# Editing a nanobody against ribonuclease 3

The target was ribonuclease 3 from Bacilli, an enzyme that cleaves double-stranded RNA; the sequence used may cover only part of the protein.

Target sequence: MQQLQKKLAVDFGIDFSDVSLLETAFTHTSYANEHRLLKISHNERLEFLGDAVLQLIISRYLYQTYPQFPEGEMSKMRSTFVREESLAGFARACGFDRFLRLGKGEEKSGGRNRDTILGDLFEAFLGALLLDKGIETVEDFLYQVMIPQLEVGNFERVTDYKTALQEMLQVNGEIAIRYQVISESGPAHDKTFEVEVLVNDQALGRGRGRSKKQAEQAAAKNAVEAGN

Starting nanobody: QVQLQESGGGLVQAGGSLRLSCAASGISIKNYPVAWYRQTPGKQRERIAIIAPLDKIRYVDSVKGRFTISRDDAKNTMYLQMNSLIPEDTAVYYCNLKIAPYGEITNFWGRGTQVTVSS

Folding the sequences together gives this model.
Amino acid sequence: MQQLQKKLAVDFGIDFSDVSLLETAFTHTSYANEHRLLKISHNERLEFLGDAVLQLIISRYLYQTYPQFPEGEMSKMRSTFVREESLAGFARACGFDRFLRLGKGEEKSGGRNRDTILGDLFEAFLGALLLDKGIETVEDFLYQVMIPQLEVGNFERVTDYKTALQEMLQVNGEIAIRYQVISESGPAHDKTFEVEVLVNDQALGRGRGRSKKQAEQAAAKNAVEAGN
Amino acid sequence: QVQLQESGGGLVQAGGSLRLSCAASGISIKNYPVAWYRQTPGKQRERIAIIAPLDKIRYVDSVKGRFTISRDDAKNTMYLQMNSLIPEDTAVYYCNLKIAPYGEITNFWGRGTQVTVSS
Repeated sequence: MQQLQKKLAVDFGIDFSDVSLLETAFTHTSYANEHRLLKISHNERLEFLGDAVLQLIISRYLYQTYPQFPEGEMSKMRSTFVREESLAGFARACGFDRFLRLGKGEEKSGGRNRDTILGDLFEAFLGALLLDKGIETVEDFLYQVMIPQLEVGNFERVTDYKTALQEMLQVNGEIAIRYQVISESGPAHDKTFEVEVLVNDQALGRGRGRSKKQAEQAAAKNAVEAGN
Repeated sequence: QVQLQESGGGLVQAGGSLRLSCAASGISIKNYPVAWYRQTPGKQRERIAIIAPLDKIRYVDSVKGRFTISRDDAKNTMYLQMNSLIPEDTAVYYCNLKIAPYGEITNFWGRGTQVTVSS
């Protein structure tokens, strides 16, 4: 636990106070079950709490960052970010997997690399951090670890800006939205498309991509973000 | 190759001001968390200020109201304005950049710049 406390302070600026709470967050039920006489707490209740704080912070982030997106799109984005595979990836990115206490059977079966276990670990850590340092520190941690990955590119792949643009422009009546390829460049196996989105025959945005579909999403994104 | 280069440290009287700069090369600092840490002998580094994505800024209580972190993305540089300095601010100051290109999050550090506040 001293190595983990040092890691949290140096890597993330977290001066974690309650060592027993941190140990509990990093204790899988399989370890506790192998040590029943020691009455060791495991991380499932902290995971429960961590799920709630994670949902709150990610929901608030989406609400503040994408004020024009409808609830349905925000829910899709949130579920992608907080799904088991995503949370396991963040646990690995933080190097948390090497500090996890597993029972011998669970270790031998590959539990240290199992997405369910690592996703639960990430949430349990958030629950422990909430109790030890409060919600502002949990938000600070997520803005160091999780939010940058959402901003860099993976987030844009799951966002349907064409649908968002249509919903944003919806009025009492029909809106004519169409996409037009205005250029293609590059060799046949590595083409770049430039696409323009037109609303009632007026250009609102342009985008580029390696496919027509990607370029259309980029054009819609630029129209949504520019407000033109 | 990512490199961070601090400047602006030195000796200053209590109540004085200094402005630290950190120039980055080899990567754009836009969209990554950038921070200032400080370290006194015998203690581990303490993060004192951070700019996270979406310009989320946080300070530790001991510097809040006296220090201001900022960045200039066009110059690829971050700054720490330090006002109303006290002897307890004497430390080596490090700039920090976090990235996660593949797998584990990687911290990049500058070499540090000494700040000494005399009473």

The structures were computed, not measured, so every effect on binding is a prediction. Residues are numbered sequentially along each chain, without an antibody numbering scheme.

The site was almost entirely helical. It combined hydrophobic target residues (Val10, Phe12, Ala93, Tyr143, Val145, Pro148) with acidic ones (Asp11, Glu136, Glu139, Asp140) and the amides of Gln144 and Gln149. The nanobody met this surface with part of its framework and all three binding loops, CDR1, CDR2 and CDR3. Each mutant was made from, and compared with, the best design so far, called the reference.

## 1. Asn107 to His

With Asn107 changed to His in CDR3, binding was predicted to be better. Asparagine had only grazed the target's Asp11, whereas histidine lay against it and formed a hydrogen bond. The larger ring, which can donate a hydrogen bond to a carboxylate, probably reached this acid more easily. The binder's Glu104 also gained contact with target Gly95. This mutant became the reference.

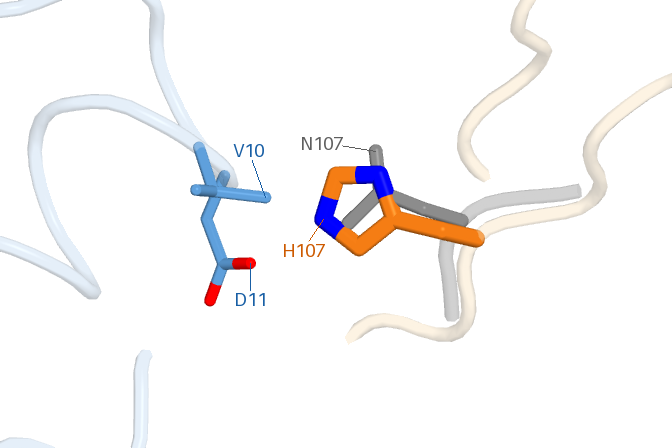
Asn107 to His beside target Val10 and Asp11, with the old side chain gray, the new one orange and target residues blue. Here and below, any dashes link polar atoms that lie close in one sampled model; the text counts only contacts that most of the models share.

## 2. Lys30 to Ser

The predicted effect of Lys30 to Ser in CDR1 was a reduction in binding. Neither side chain touched the target consistently, although the neighboring binder residue Asn31 lost contact with target Val152. Lysine may have influenced the loop's shape or offered a useful charge near an acidic site, but its own contacts did not explain the result. Lys30 stayed.

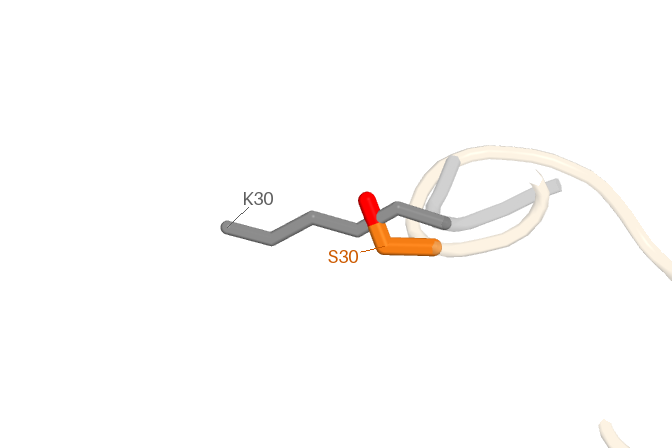
Lys30 to Ser, with no target residue near enough to draw.

## 3. Ala52 to Met and His107 to Arg

Once Ala52 to Met and His107 to Arg were introduced, the nanobody was expected to bind more loosely. In CDR2, alanine had touched target Tyr143, and methionine reached Asp140 and Gln144 as well. Arginine replaced histidine's hydrogen bond to target Asp11 with a salt bridge, but brought its positive charge close to target Lys7.

The nanobody also shifted. Despite some new contacts, its Arg47 lost a salt bridge to target Asp140, and its Arg58 lost a hydrogen bond to the backbone of target Glu136. Crowding by methionine or repulsion at arginine could have been responsible, and neither edit was kept.

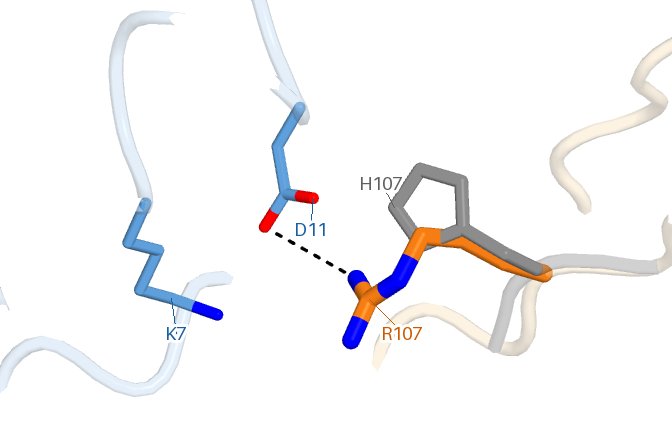
His107 to Arg near target Lys7 and Asp11, with the old binder laid onto the new pose.

## 4. Gly103 to Thr

For Gly103 to Thr in CDR3, the prediction was that binding worsened. Glycine had brushed target Ala93, and threonine made only glancing contact with Arg92 and Ala93. Next door, the binder's Glu104 lost its salt bridge to target Lys7 and its contact with Ala93. Glycine permits backbone shapes that a branched residue resists, so threonine may have strained the loop. Gly103 was retained.

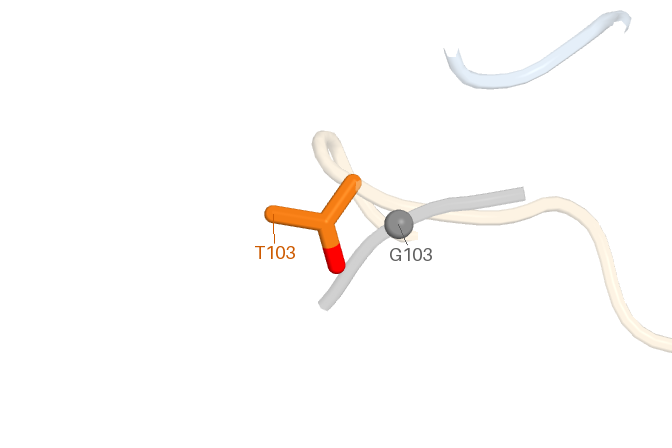
Gly103 to Thr, with no target residue within drawing distance.

## 5. Pro53 to Tyr

Changing Pro53 to Tyr in CDR2 was predicted to compromise binding severely. Proline had rested against target Pro148, whereas the mutant could not be placed reliably on the target, leaving no new contacts to interpret. A compact ring that restrains the backbone plausibly suited this spot better than a large aromatic side chain. The reference was unchanged.

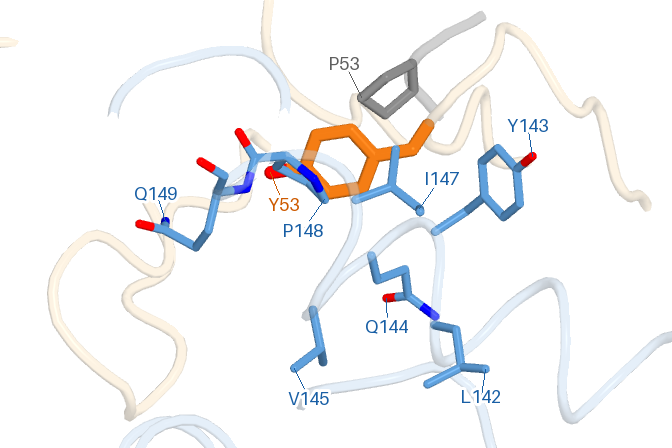
Pro53 to Tyr, with the mutant laid onto the earlier pose near target Tyr143, Gln144, Ile147 and Pro148.

## 6. Pro101 to Ala

By the model's reckoning, the Pro101 to Ala mutant was a stronger binder than the reference. Proline had made no lasting target contact, and alanine only skimmed target Gln149. Elsewhere, the binder's Pro53 gained contact with target Tyr143 and Ile147, and its Lys98 with Gln144. Meanwhile, binder Asn31 parted from target Val152, and binder Glu104 from Lys7 and Ala93.

Removing proline's constraint may have let CDR3, and with it the wider interface, settle more favorably. Ala101 was carried forward alongside His107.

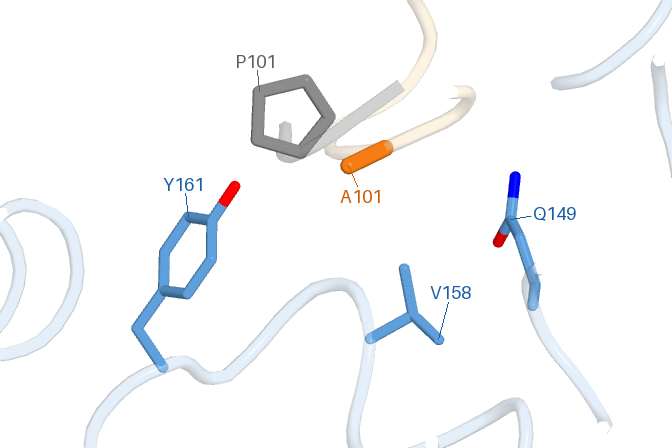
Pro101 to Ala near target Gln149, Val158 and Tyr161, with the old binder laid onto the new pose.

## 7. Tyr102 to Ile

With Tyr102 changed to Ile in CDR3, predicted binding was comparable to that of the reference. Tyrosine had lacked a stable partner, while isoleucine sat against target Gly89, Phe90 and Gln149. However, the binder's Pro53 lost contact with target Ile147. The gain and loss may have offset each other, or the added contacts may have been worth little. Tyr102 stayed.

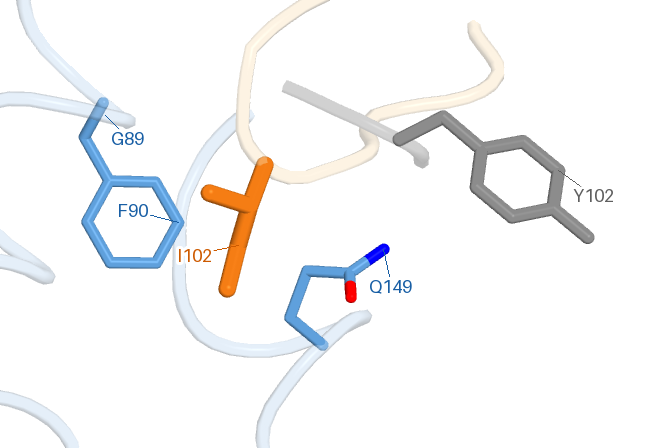
Tyr102 to Ile near target Gly89, Phe90 and Gln149, with the old binder laid onto the new pose.

## 8. Pro33 to Asp

Judged against the reference, the computed effect of Pro33 to Asp in CDR1 was a large reduction in binding. Proline had nestled against target Pro148, but aspartate scarcely reached Gln144. The nanobody moved, separating its Tyr37 from target Val10 and its Pro53 from Tyr143 and Ile147. Its Val2 and Ser28 found new partners outside the site, among target Glu167, Met168 and Asn228.

The likely problem was the exchange of a nonpolar ring for a charge that is costly to bury, especially near an acidic surface. The edit was dropped.

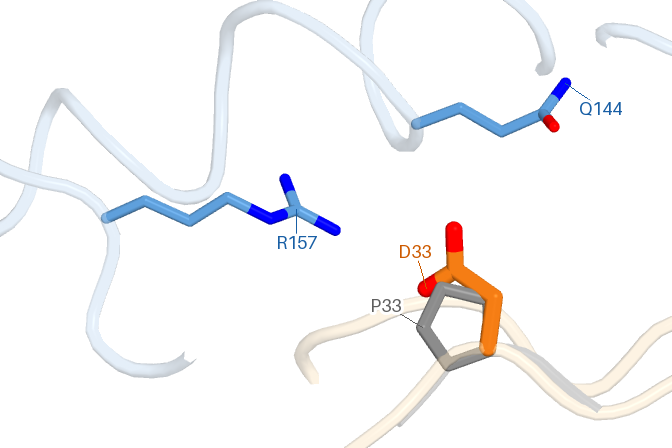
Pro33 to Asp near target Gln144 and Arg157, with the old binder laid onto the new pose.

## 9. Gly26 to Ser

Once Gly26 to Ser was made in CDR1, the nanobody was expected to bind much as before. Neither residue had a persistent contact with the target, which suggested that this position had room for a small polar side chain but gained nothing from it. The reference kept glycine.

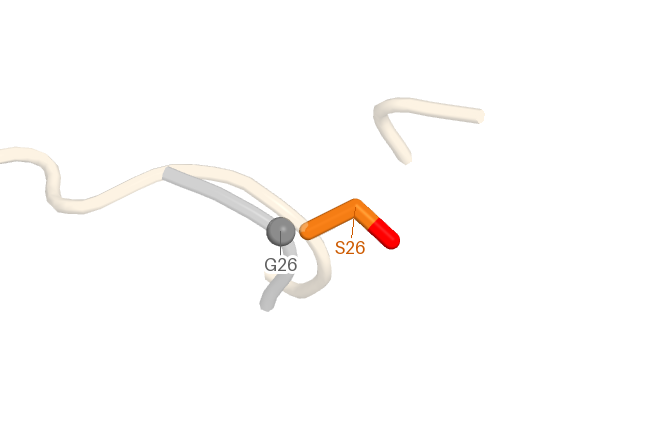
Gly26 to Ser, with no target residue close enough to appear.

## 10. Tyr102 to Trp

For Tyr102 to Trp, the modeled consequence was poorer binding. Tryptophan leaned on target Glu85 and Ser86, where tyrosine had held no regular contact. Covering these polar residues with a bulky, mostly nonpolar ring may have cost more than it returned. Both replacements at this position had thus added contacts without improving the prediction, and Tyr102 remained.

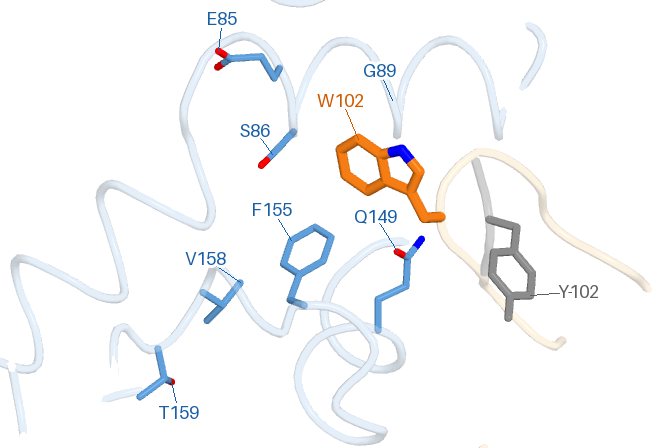
Tyr102 to Trp among target residues including Glu85, Ser86, Gly89 and Gln149.

## 11. Tyr32 to His and Ile99 to Val

Making Tyr32 to His in CDR1 together with Ile99 to Val in CDR3 was predicted to improve binding. Tyrosine had lightly touched target Val152, while histidine had no consistent partner, nor did either residue at position 99. The binder's Ile105 lost contact with target Cys94.

These contacts did not explain the gain. The smaller side chains may have helped the loops fit together, but neither edit could be credited alone. Both entered the reference.

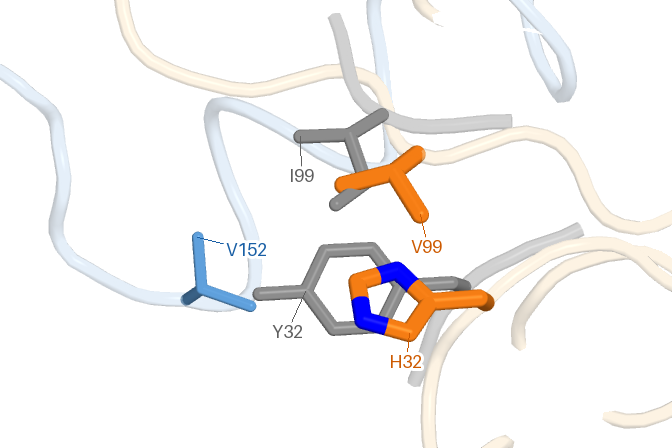
Tyr32 to His and Ile99 to Val, shown with target Val152.

## 12. Lys56 to Ile

By the model's reckoning, the Lys56 to Ile mutant was a far weaker binder than the reference. This CDR2 lysine had lain along target Glu139 and Tyr143, and isoleucine kept only Tyr143. The binder's Arg58 also lost its hydrogen bond to the backbone of target Glu136. New contacts from CDR3 to target Phe12 and Val158 did not compensate.

Lysine probably suited the spot because its long hydrocarbon stem could meet the aromatic ring while its positive tip stayed near the acid. Lys56 was retained.

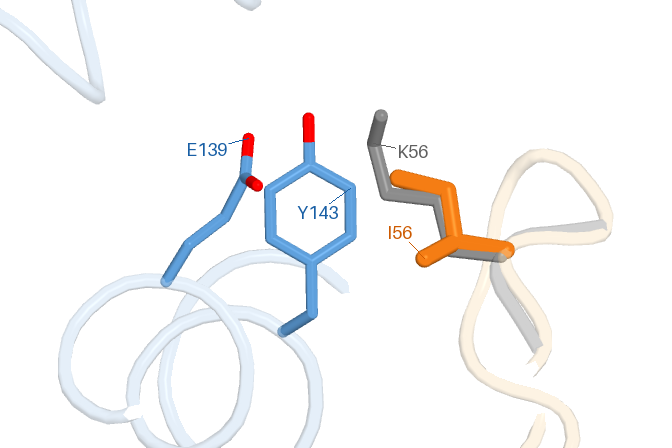
Lys56 to Ile beside target Glu139 and Tyr143.

## 13. Lys98 to Leu and Glu104 to Arg

With Lys98 to Leu and Glu104 to Arg in CDR3, binding was predicted to be poorer. Leucine still touched target Gln144, but could not reproduce lysine's hydrogen bonds to that residue and to the backbone of Asp11. At position 104, both side chains only brushed target Ala93 and Gln149.

The pose changed, giving binder Lys56 and Arg58 salt bridges to target Glu139 and Asp140, respectively. In exchange, binder Arg47 lost its bridge to Asp140, and binder Pro33 and Pro53 lost contact with Pro148 and Ile147, respectively. The missing hydrogen bonds offered a plausible explanation, though the edits were not tested separately. Neither was kept.

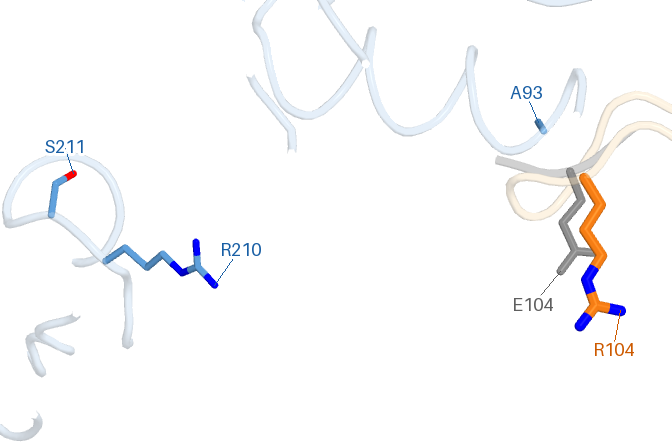
Glu104 to Arg near target Ala93, Arg210 and Ser211.

## 14. Pro53 to Asn and Ile105 to Phe

The predicted effect of Pro53 to Asn with Ile105 to Phe was a steep reduction in binding. In the reference, proline had contacted target Tyr143, Ile147 and Pro148, while isoleucine had sat among Phe12, Ala93 and Val145. No trustworthy binding arrangement emerged for the mutant.

Asparagine may have been too polar for one hydrophobic patch, or phenylalanine too bulky for the other. Both mutants lacking Pro53 fared badly, but the effect of Phe105 alone remained unknown. Both edits were discarded.

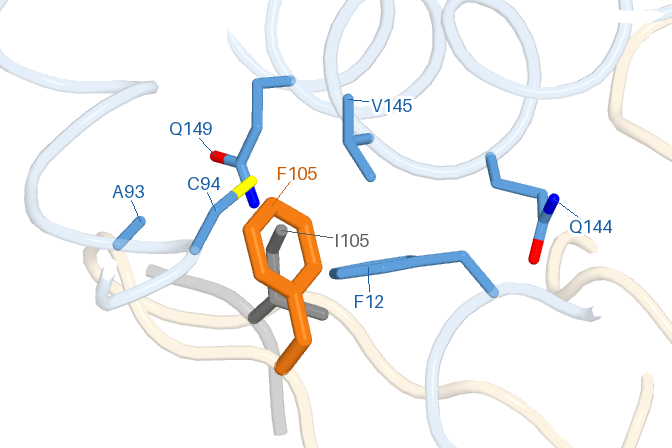
Ile105 to Phe among target Phe12, Ala93, Cys94, Gln144, Val145 and Gln149.

## The resulting design and what the target favored

The best design was mutant 11, which carried Tyr32 to His, Ile99 to Val, Pro101 to Ala and Asn107 to His. It was predicted to bind far better than the starting nanobody, and its interface was modeled with confidence.

Final sequence: QVQLQESGGGLVQAGGSLRLSCAASGISIKNHPVAWYRQTPGKQRERIAIIAPLDKIRYVDSVKGRFTISRDDAKNTMYLQMNSLIPEDTAVYYCNLKVAAYGEITHFWGRGTQVTVSS

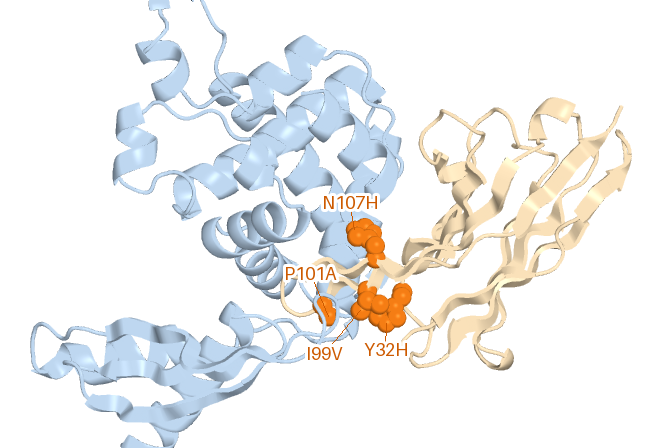
The whole final complex, with the target pale blue, the binder pale orange and side chains that differ from the start as orange spheres.

The predictions favored compact, nonpolar residues against the target's Pro148, supplied by the binder's Pro33 and Pro53. Around them, they favored long, positively charged side chains: binder Lys56 by target Glu139 and Tyr143 and, less certainly, binder Lys98 bonding to Gln144 and the Asp11 backbone. Binder Arg47 and Arg58 against the acidic helix, and Tyr37 and Trp109 against target Val10, also carried the interface but were never edited. In CDR3, the preferred design had aliphatic Ile105 on the target's Phe12 patch, His107 beside target Asp11, and small residues at 101 and 103.

The predictions argued against replacing either interface proline, removing the lysine at 30 or 56, or enlarging residues 102 and 103. Extra contacts alone were a poor guide, particularly when they came at the expense of existing ones.